User: My target is a DUF4864 domain-containing protein from Rhodobacterales, possibly just one domain of it. The site is a patch of helices and adjoining loops, and the binder is a 112-residue nanobody.

Target: MLSLTAVLSGSATLSAVMAMAQEDRGAAIRSVIDRQLEAFRAGDLPRAYGFVSRRIRGQLHSPQLFAQLMLTGFPMVWDPKRVTFLPLRQDGGATRQRVLIRDAGGQTHVLEYDMADAGGTWQIDGVRTLPAVGLGLHRAARAE

Starting nanobody: EVQLVESGGGLVQAGGSLRLSCVASGINISGRLMAWYRQPPGNERDWVATINGGSTTYADSVKGRFTVSRDNAKNTLYLQMNSLEPEDTATYYCWDRDRFIWGQGTLVTVSS

Computed backbone of the complex, before any changes:
Amino acid sequence: MLSLTAVLSGSATLSAVMAMAQEDRGAAIRSVIDRQLEAFRAGDLPRAYGFVSRRIRGQLHSPQLFAQLMLTGFPMVWDPKRVTFLPLRQDGGATRQRVLIRDAGGQTHVLEYDMADAGGTWQIDGVRTLPAVGLGLHRAARAE
Amino acid sequence: EVQLVESGGGLVQAGGSLRLSCVASGINISGRLMAWYRQPPGNERDWVATINGGSTTYADSVKGRFTVSRDNAKNTLYLQMNSLEPEDTATYYCWDRDRFIWGQGTLVTVSS
């Protein structure tokens, strides 16, 4: 028979293992996003594309098309001056990572990445901009 | 209209050197992020080297052998290629990030 102390120790040990697994997952996700940002900064389009999920790559078929879409829609990823990761989110079955990016002009952007686990390797399965006002962040000066 | 025109490709023996040029028109290349890519026969286009302001970066396969530079007065980007190997055989392309424009390419063939 497990003692009361042994039962509590077992529960605490299980909680600690789950917390460490969650932190390891968070670190893996942050690493994927960091490495893609570094590839964009270097102009290394095939490497940046390689972090994208197989689903999206199957739709685009081209690192050049992917990079062009990212330049048009998300210019801040190409020369981030400061990158800050917010807490990892679980929205039902979706894993989402919000990232603050300060661009070369000093404006802060909020990006939300959809993350997919492909057999133990995290991949970027989508990205969108979010309004900074709704997150209580200081809004950059508007153009005109 | 923005155009990039590469030149300086050709046939060269292994161990030899070539300098590629990319002349830009319609933009001032000073300070811009520009890169050289190459496409080996039957393969995808691969990154070679980037210049951004005064900073340069290189793919591992070309470090120590290739040097990217620019001459702002001539509005020209260069790729100096030394100690060429048969694996360097490819069409070389100049690329400008902000305009997302490629040149037509210049073929480099390295014979063994």

How do they meet?

Expert: Every structure and binding outcome here comes from computation rather than experiment. Numbering is sequential along each chain, not an antibody scheme.

In the binder's framework, Tyr37 hydrogen-bonds to the backbone of target Gly43 and Leu45 and rests against Leu45, Trp47 lies against target Asp44, and Trp102 meets target Gln64. In CDR2, Thr50 touches target Ala42 and hydrogen-bonds to its backbone. In CDR3, Trp95 sits against target Leu45, Arg97 lies against target Trp78 and hydrogen-bonds to its backbone, and Phe100 covers target Gln64, Ala67, Gln68 and Leu71.

Each variant makes one substitution in the reference, the best binder so far.

User: Should tryptophan 95 to valine, at the contact with target Leu45, be avoided?

Expert: Yes, predicted binding drops sharply, and no reliable pose emerges. Valine is hydrophobic too, but probably too small to fill the space the indole ring occupies.

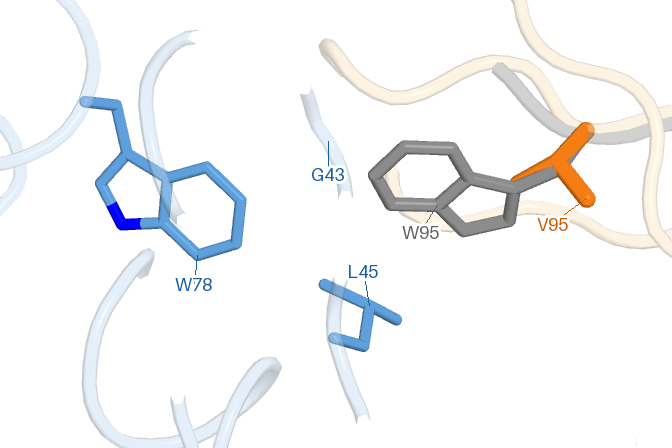
Tryptophan 95 to valine is overlaid on the reference pose, with the old side chain gray, the new one orange, and target Gly43, Leu45 and Trp78 blue. The close-ups each come from a single predicted structure, whose polar contacts are dashed; the description keeps to bonds found in a majority of the models.

User: How does arginine 97 to isoleucine, at the contact with target Trp78, stack up against the reference?

Expert: Far behind it in predicted binding, with no dependable placement on the target. A short, branched side chain probably cannot reach along the tryptophan as arginine does.

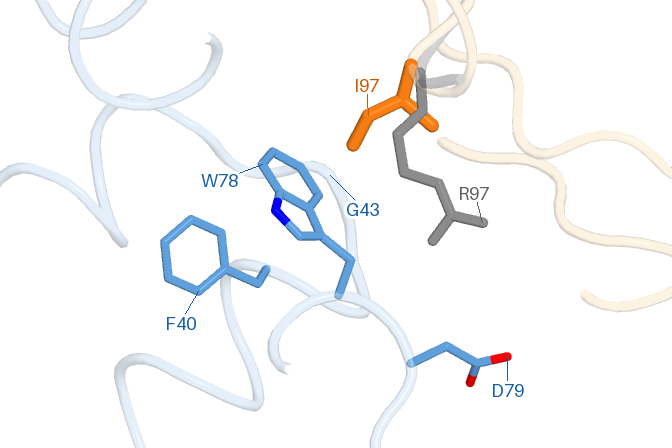
Arginine 97 to isoleucine is overlaid on the reference pose near target Phe40, Gly43, Trp78 and Asp79.

User: Rate aspartate 98 to serine as a change to binding.

Expert: Asp98, in CDR3, only grazes target Leu71. The substitution is predicted to be very harmful, leaving the pose uncertain. So faint a contact does not explain the loss; the aspartate may help shape the loop.

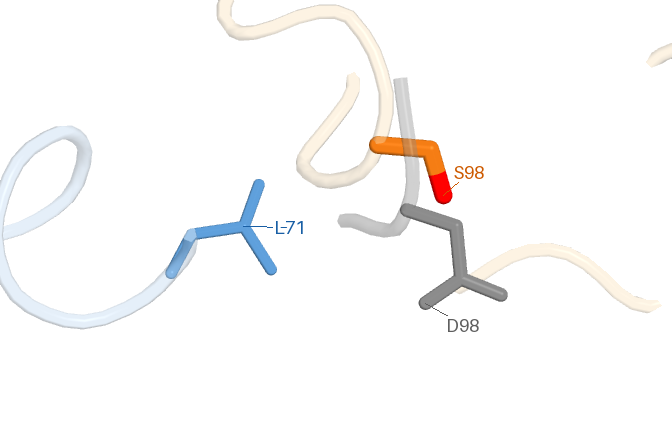
Aspartate 98 to serine is shown beside target Leu71.

User: Phe100 covers the target helix from Gln64 to Leu71. Is phenylalanine 100 to alanine better, worse or a tie?

Expert: Worse, by prediction, and no trustworthy pose results. A methyl group presumably leaves bare most of the surface that the ring covers.

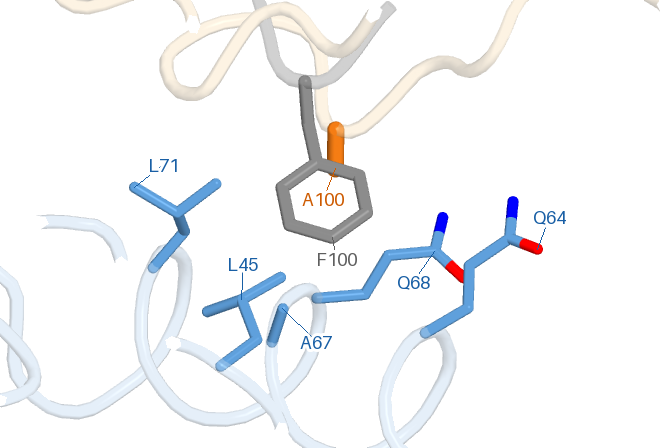
Phenylalanine 100 to alanine is shown with target Leu45, Gln64, Ala67, Gln68 and Leu71.

User: Would I regret ordering aspartate 98 to asparagine, at that faint contact with target Leu71?

Expert: Probably; predicted binding gets much worse, and the binder has no settled position. Asparagine keeps roughly the shape of aspartate but, like serine, lacks its charge, which suggests the carboxylate itself matters.

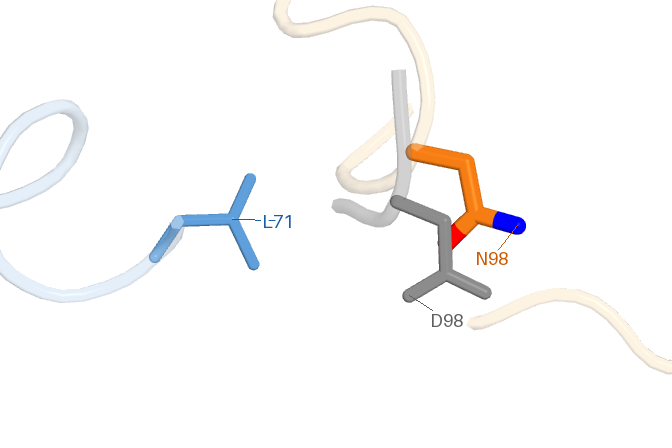
Aspartate 98 to asparagine is shown beside target Leu71.

User: With serine 55 to aspartate, would the binder hold on more firmly?

Expert: Ser55, in CDR2, makes no lasting contact with the target. Yes, the modelled hold is firmer, and this variant becomes the reference. Asp55 has no consistent partner on the target either, so contacts do not explain the gain. An effect on overall charge or loop shape is possible.

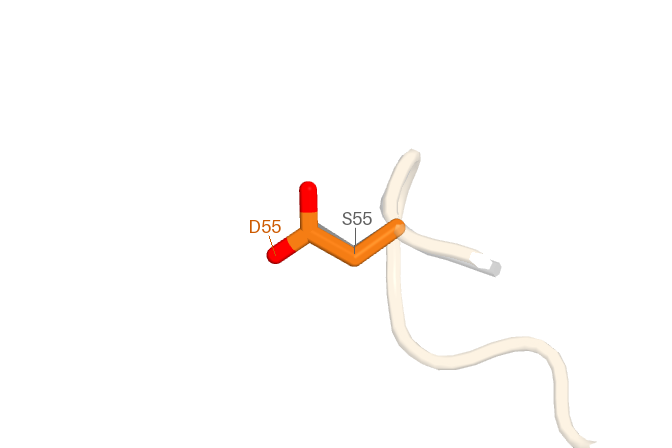
Serine 55 to aspartate is shown with no target residue near enough to draw.

User: Should leucine 33 to methionine be avoided?

Expert: Leu33, in CDR1, just brushes target Arg41. No, the substitution greatly boosts predicted binding, and it joins Asp55 in the reference. Met33 settles against target Ala42, while binder Arg97 gains contact with target Leu71. The flexible, unbranched methionine probably fits this surface more closely than forked leucine.

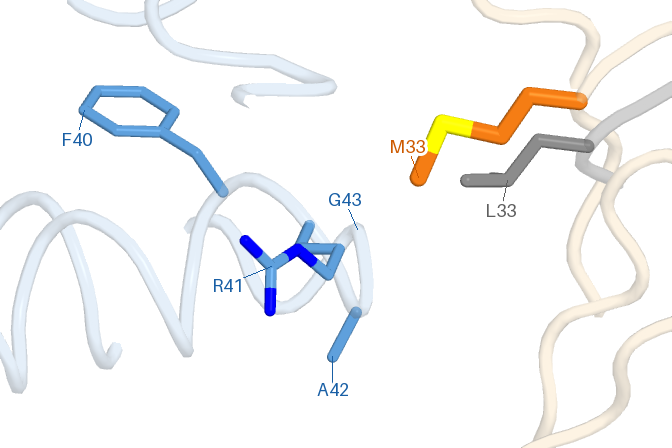
Leucine 33 to methionine is shown with target Phe40, Arg41, Ala42 and Gly43.

User: Arg97 now lies against target Leu71 and Trp78. How does arginine 97 to leucine compare with the reference?

Expert: It falls far behind in computed binding and yields no convincing pose. Although both target residues are hydrophobic, a greasy side chain seems insufficient. Arginine's length or its flat, charged tip is probably needed.

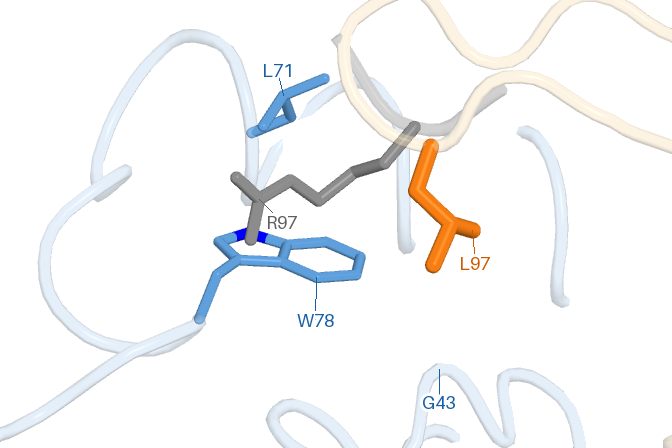
Arginine 97 to leucine is overlaid on the reference pose near target Gly43, Leu71 and Trp78.

User: How would you rate phenylalanine 100 to tyrosine?

Expert: In this reference, Phe100 touches target Leu45, Gln64, Ala67 and Gln68. The substitution is most likely very harmful, going by the prediction. Tyr100 contacts target Leu45, Ala67, Gln68 and Leu71 and hydrogen-bonds to the Gln64 backbone, while binder Arg97 regains its bond to the backbone of target Trp78. These contacts do not account for the drop, though stripping water from the hydroxyl may cost more than the bonds repay.

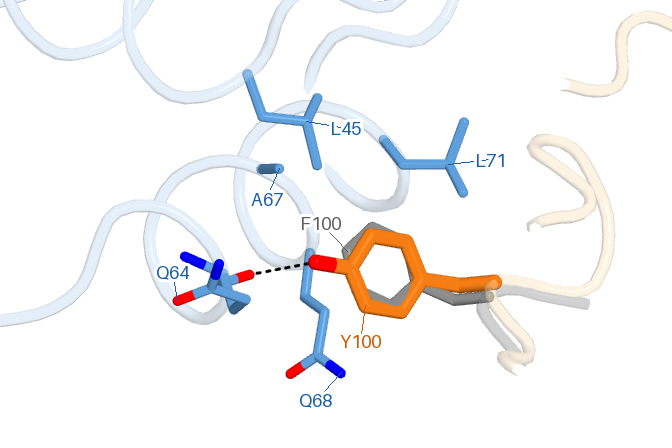
Phenylalanine 100 to tyrosine is shown among target Leu45, Gln64, Ala67, Gln68 and Leu71.

User: Phenylalanine 100 to glutamine starts from the same ring contacts. Tag it better, worse or tie.

Expert: Worse in predicted binding. Gln100 touches target Gln68 and Leu71 but gives up Leu45, Gln64 and Ala67. A flexible polar chain is probably a poor replacement for a broad nonpolar face.

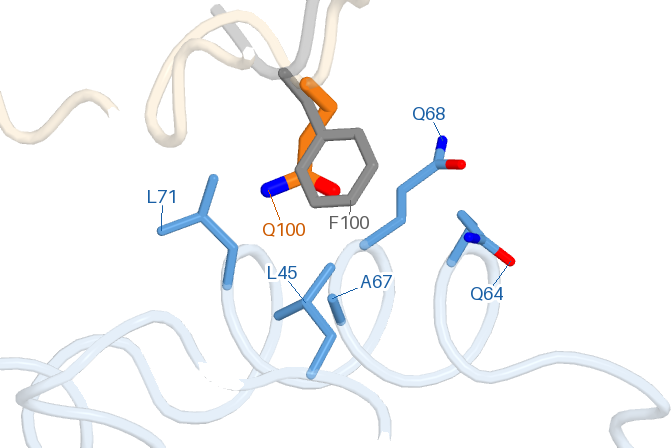
Phenylalanine 100 to glutamine is shown with target Leu45, Gln64, Ala67, Gln68 and Leu71.

User: Phenylalanine 100 to leucine keeps that spot nonpolar. Is it an order I'd regret?

Expert: Probably; binding is expected to be far weaker. Leu100 retains target Ala67 and Gln68 but loses Leu45 and Gln64. The ring's size and flatness appear to matter beyond its hydrophobicity.

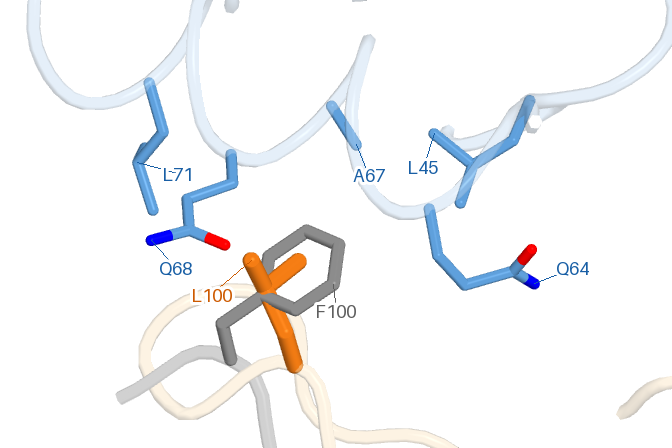
Phenylalanine 100 to leucine is shown beside target Leu45, Gln64, Ala67, Gln68 and Leu71.

User: Would threonine 57 to tyrosine give a firmer grip?

Expert: Thr57, in CDR2, makes only glancing contact with target Ala42. Yes, the predicted grip is firmer, so the reference now carries Met33, Asp55 and Tyr57. The tyrosine rests against target Arg41 and Ala42, its ring probably spanning a gap that threonine is too short to fill.

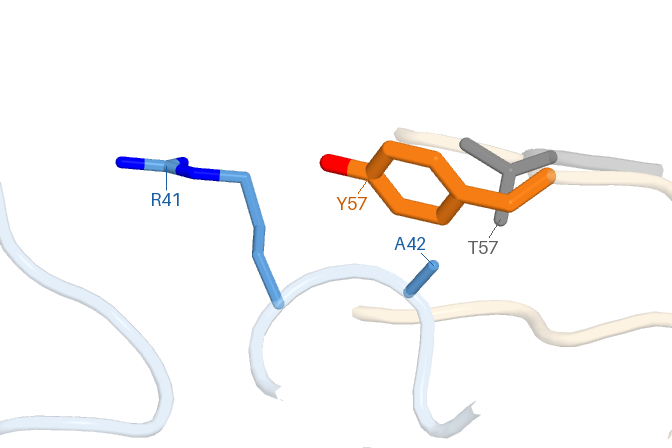
Threonine 57 to tyrosine is shown with target Arg41 and Ala42.

User: Arg97 still meets target Leu71 and Trp78. Should I avoid arginine 97 to valine?

Expert: Yes, computed binding falls steeply, and the pose is unresolved. Like isoleucine and leucine, valine removes both reach and positive charge, so these variants cannot tell us which matters more.

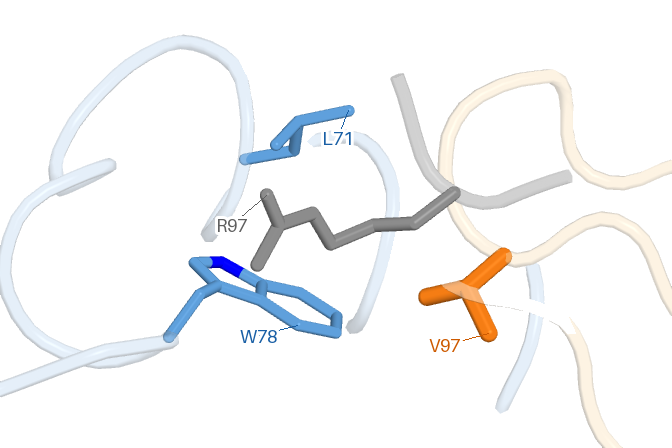
Arginine 97 to valine is shown with target Leu71 and Trp78.

User: Thr50 touches target Ala42 and bonds to its backbone. How does threonine 50 to serine measure up?

Expert: Roughly level in predicted binding, so the reference keeps threonine. Ser50 preserves the hydrogen bond but no longer nestles against Ala42, and binder Met33 loses a contact it has with target Arg41 in the reference. Threonine's methyl group appears to add little.

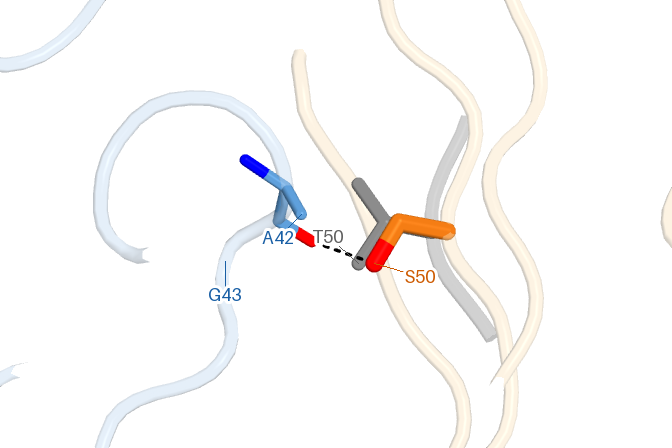
Threonine 50 to serine is shown beside target Ala42 and Gly43.

User: Rate phenylalanine 100 to tyrosine now that Tyr57 is present.

Expert: Here Phe100 lies against target Gln64, Ala67 and Gln68. The substitution is predicted to be harmful. Tyr100 keeps those contacts, adds target Leu45 and hydrogen-bonds to the Gln64 backbone. Again the contacts leave the loss unexplained, but a loss in both backgrounds suggests that the hydroxyl suits this spot poorly.

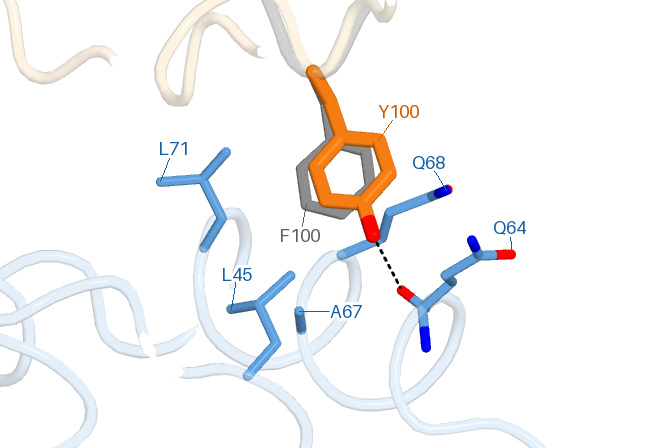
Phenylalanine 100 to tyrosine is shown with target Leu45, Gln64, Ala67, Gln68 and Leu71.

User: Is asparagine 52 to lysine better, worse or a tie?

Expert: Asn52, in CDR2, scarcely reaches target Asp79. The prediction is a tie, and the reference stands. Lys52 forms a salt bridge with Asp79, while binder Met33 loses contact with target Arg41. The changes may cancel, or the bridge may be worth little in competition with water.

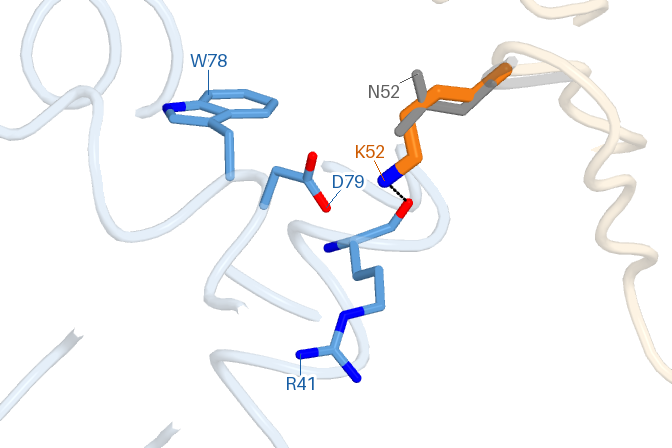
Asparagine 52 to lysine is shown with target Arg41, Trp78 and Asp79.

User: Which design comes out best overall?

Expert: The one combining leucine 33 to methionine, serine 55 to aspartate and threonine 57 to tyrosine. Its predicted binding is far better than the starting nanobody's, and its interface is modelled with confidence.

Final design: EVQLVESGGGLVQAGGSLRLSCVASGINISGRMMAWYRQPPGNERDWVATINGGDTYYADSVKGRFTVSRDNAKNTLYLQMNSLEPEDTATYYCWDRDRFIWGQGTLVTVSS

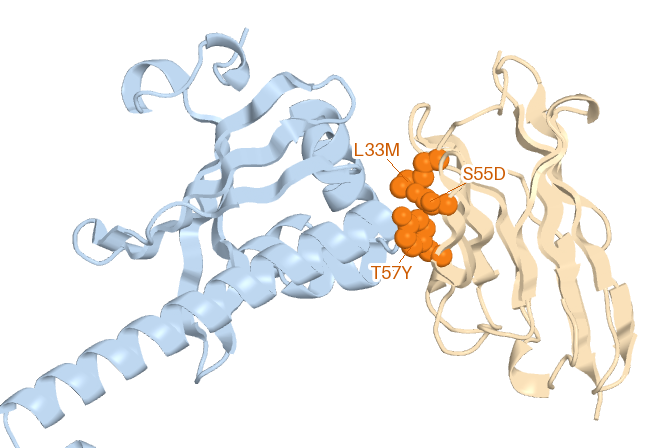
The whole final complex shows the target in pale blue, the binder in pale orange and the substituted side chains as orange spheres.

User: What does this target want from a binder?

Expert: The predictions favor close coverage of the target from Arg41 to Pro46. In the final design, the binder's flexible Met33 meets target Arg41 and Gly43, and its aromatic Tyr57 covers Arg41 and Ala42. Binder Tyr37, Trp47 and Thr50 hydrogen-bond to the backbone of this stretch, with serine serving about as well at position 50. No variant tests Tyr37, Trp47 or Trp102.

In CDR3, they favor bulky Trp95 against target Leu45, long, charged Arg97 against target Leu71 and Trp78, and the plain aromatic ring of Phe100 against target Gln64, Ala67 and Gln68. They also prefer aspartate at binder positions 55 and 98, despite little or no direct contact.

They argue against shrinking binder Trp95 to valine, putting branched hydrophobic residues at 97, neutralizing Asp98, or making Phe100 smaller or more polar. An added hydrogen bond or salt bridge is no guarantee of better predicted binding, and the gains that contacts can explain come with closer packing around target Arg41 and Ala42.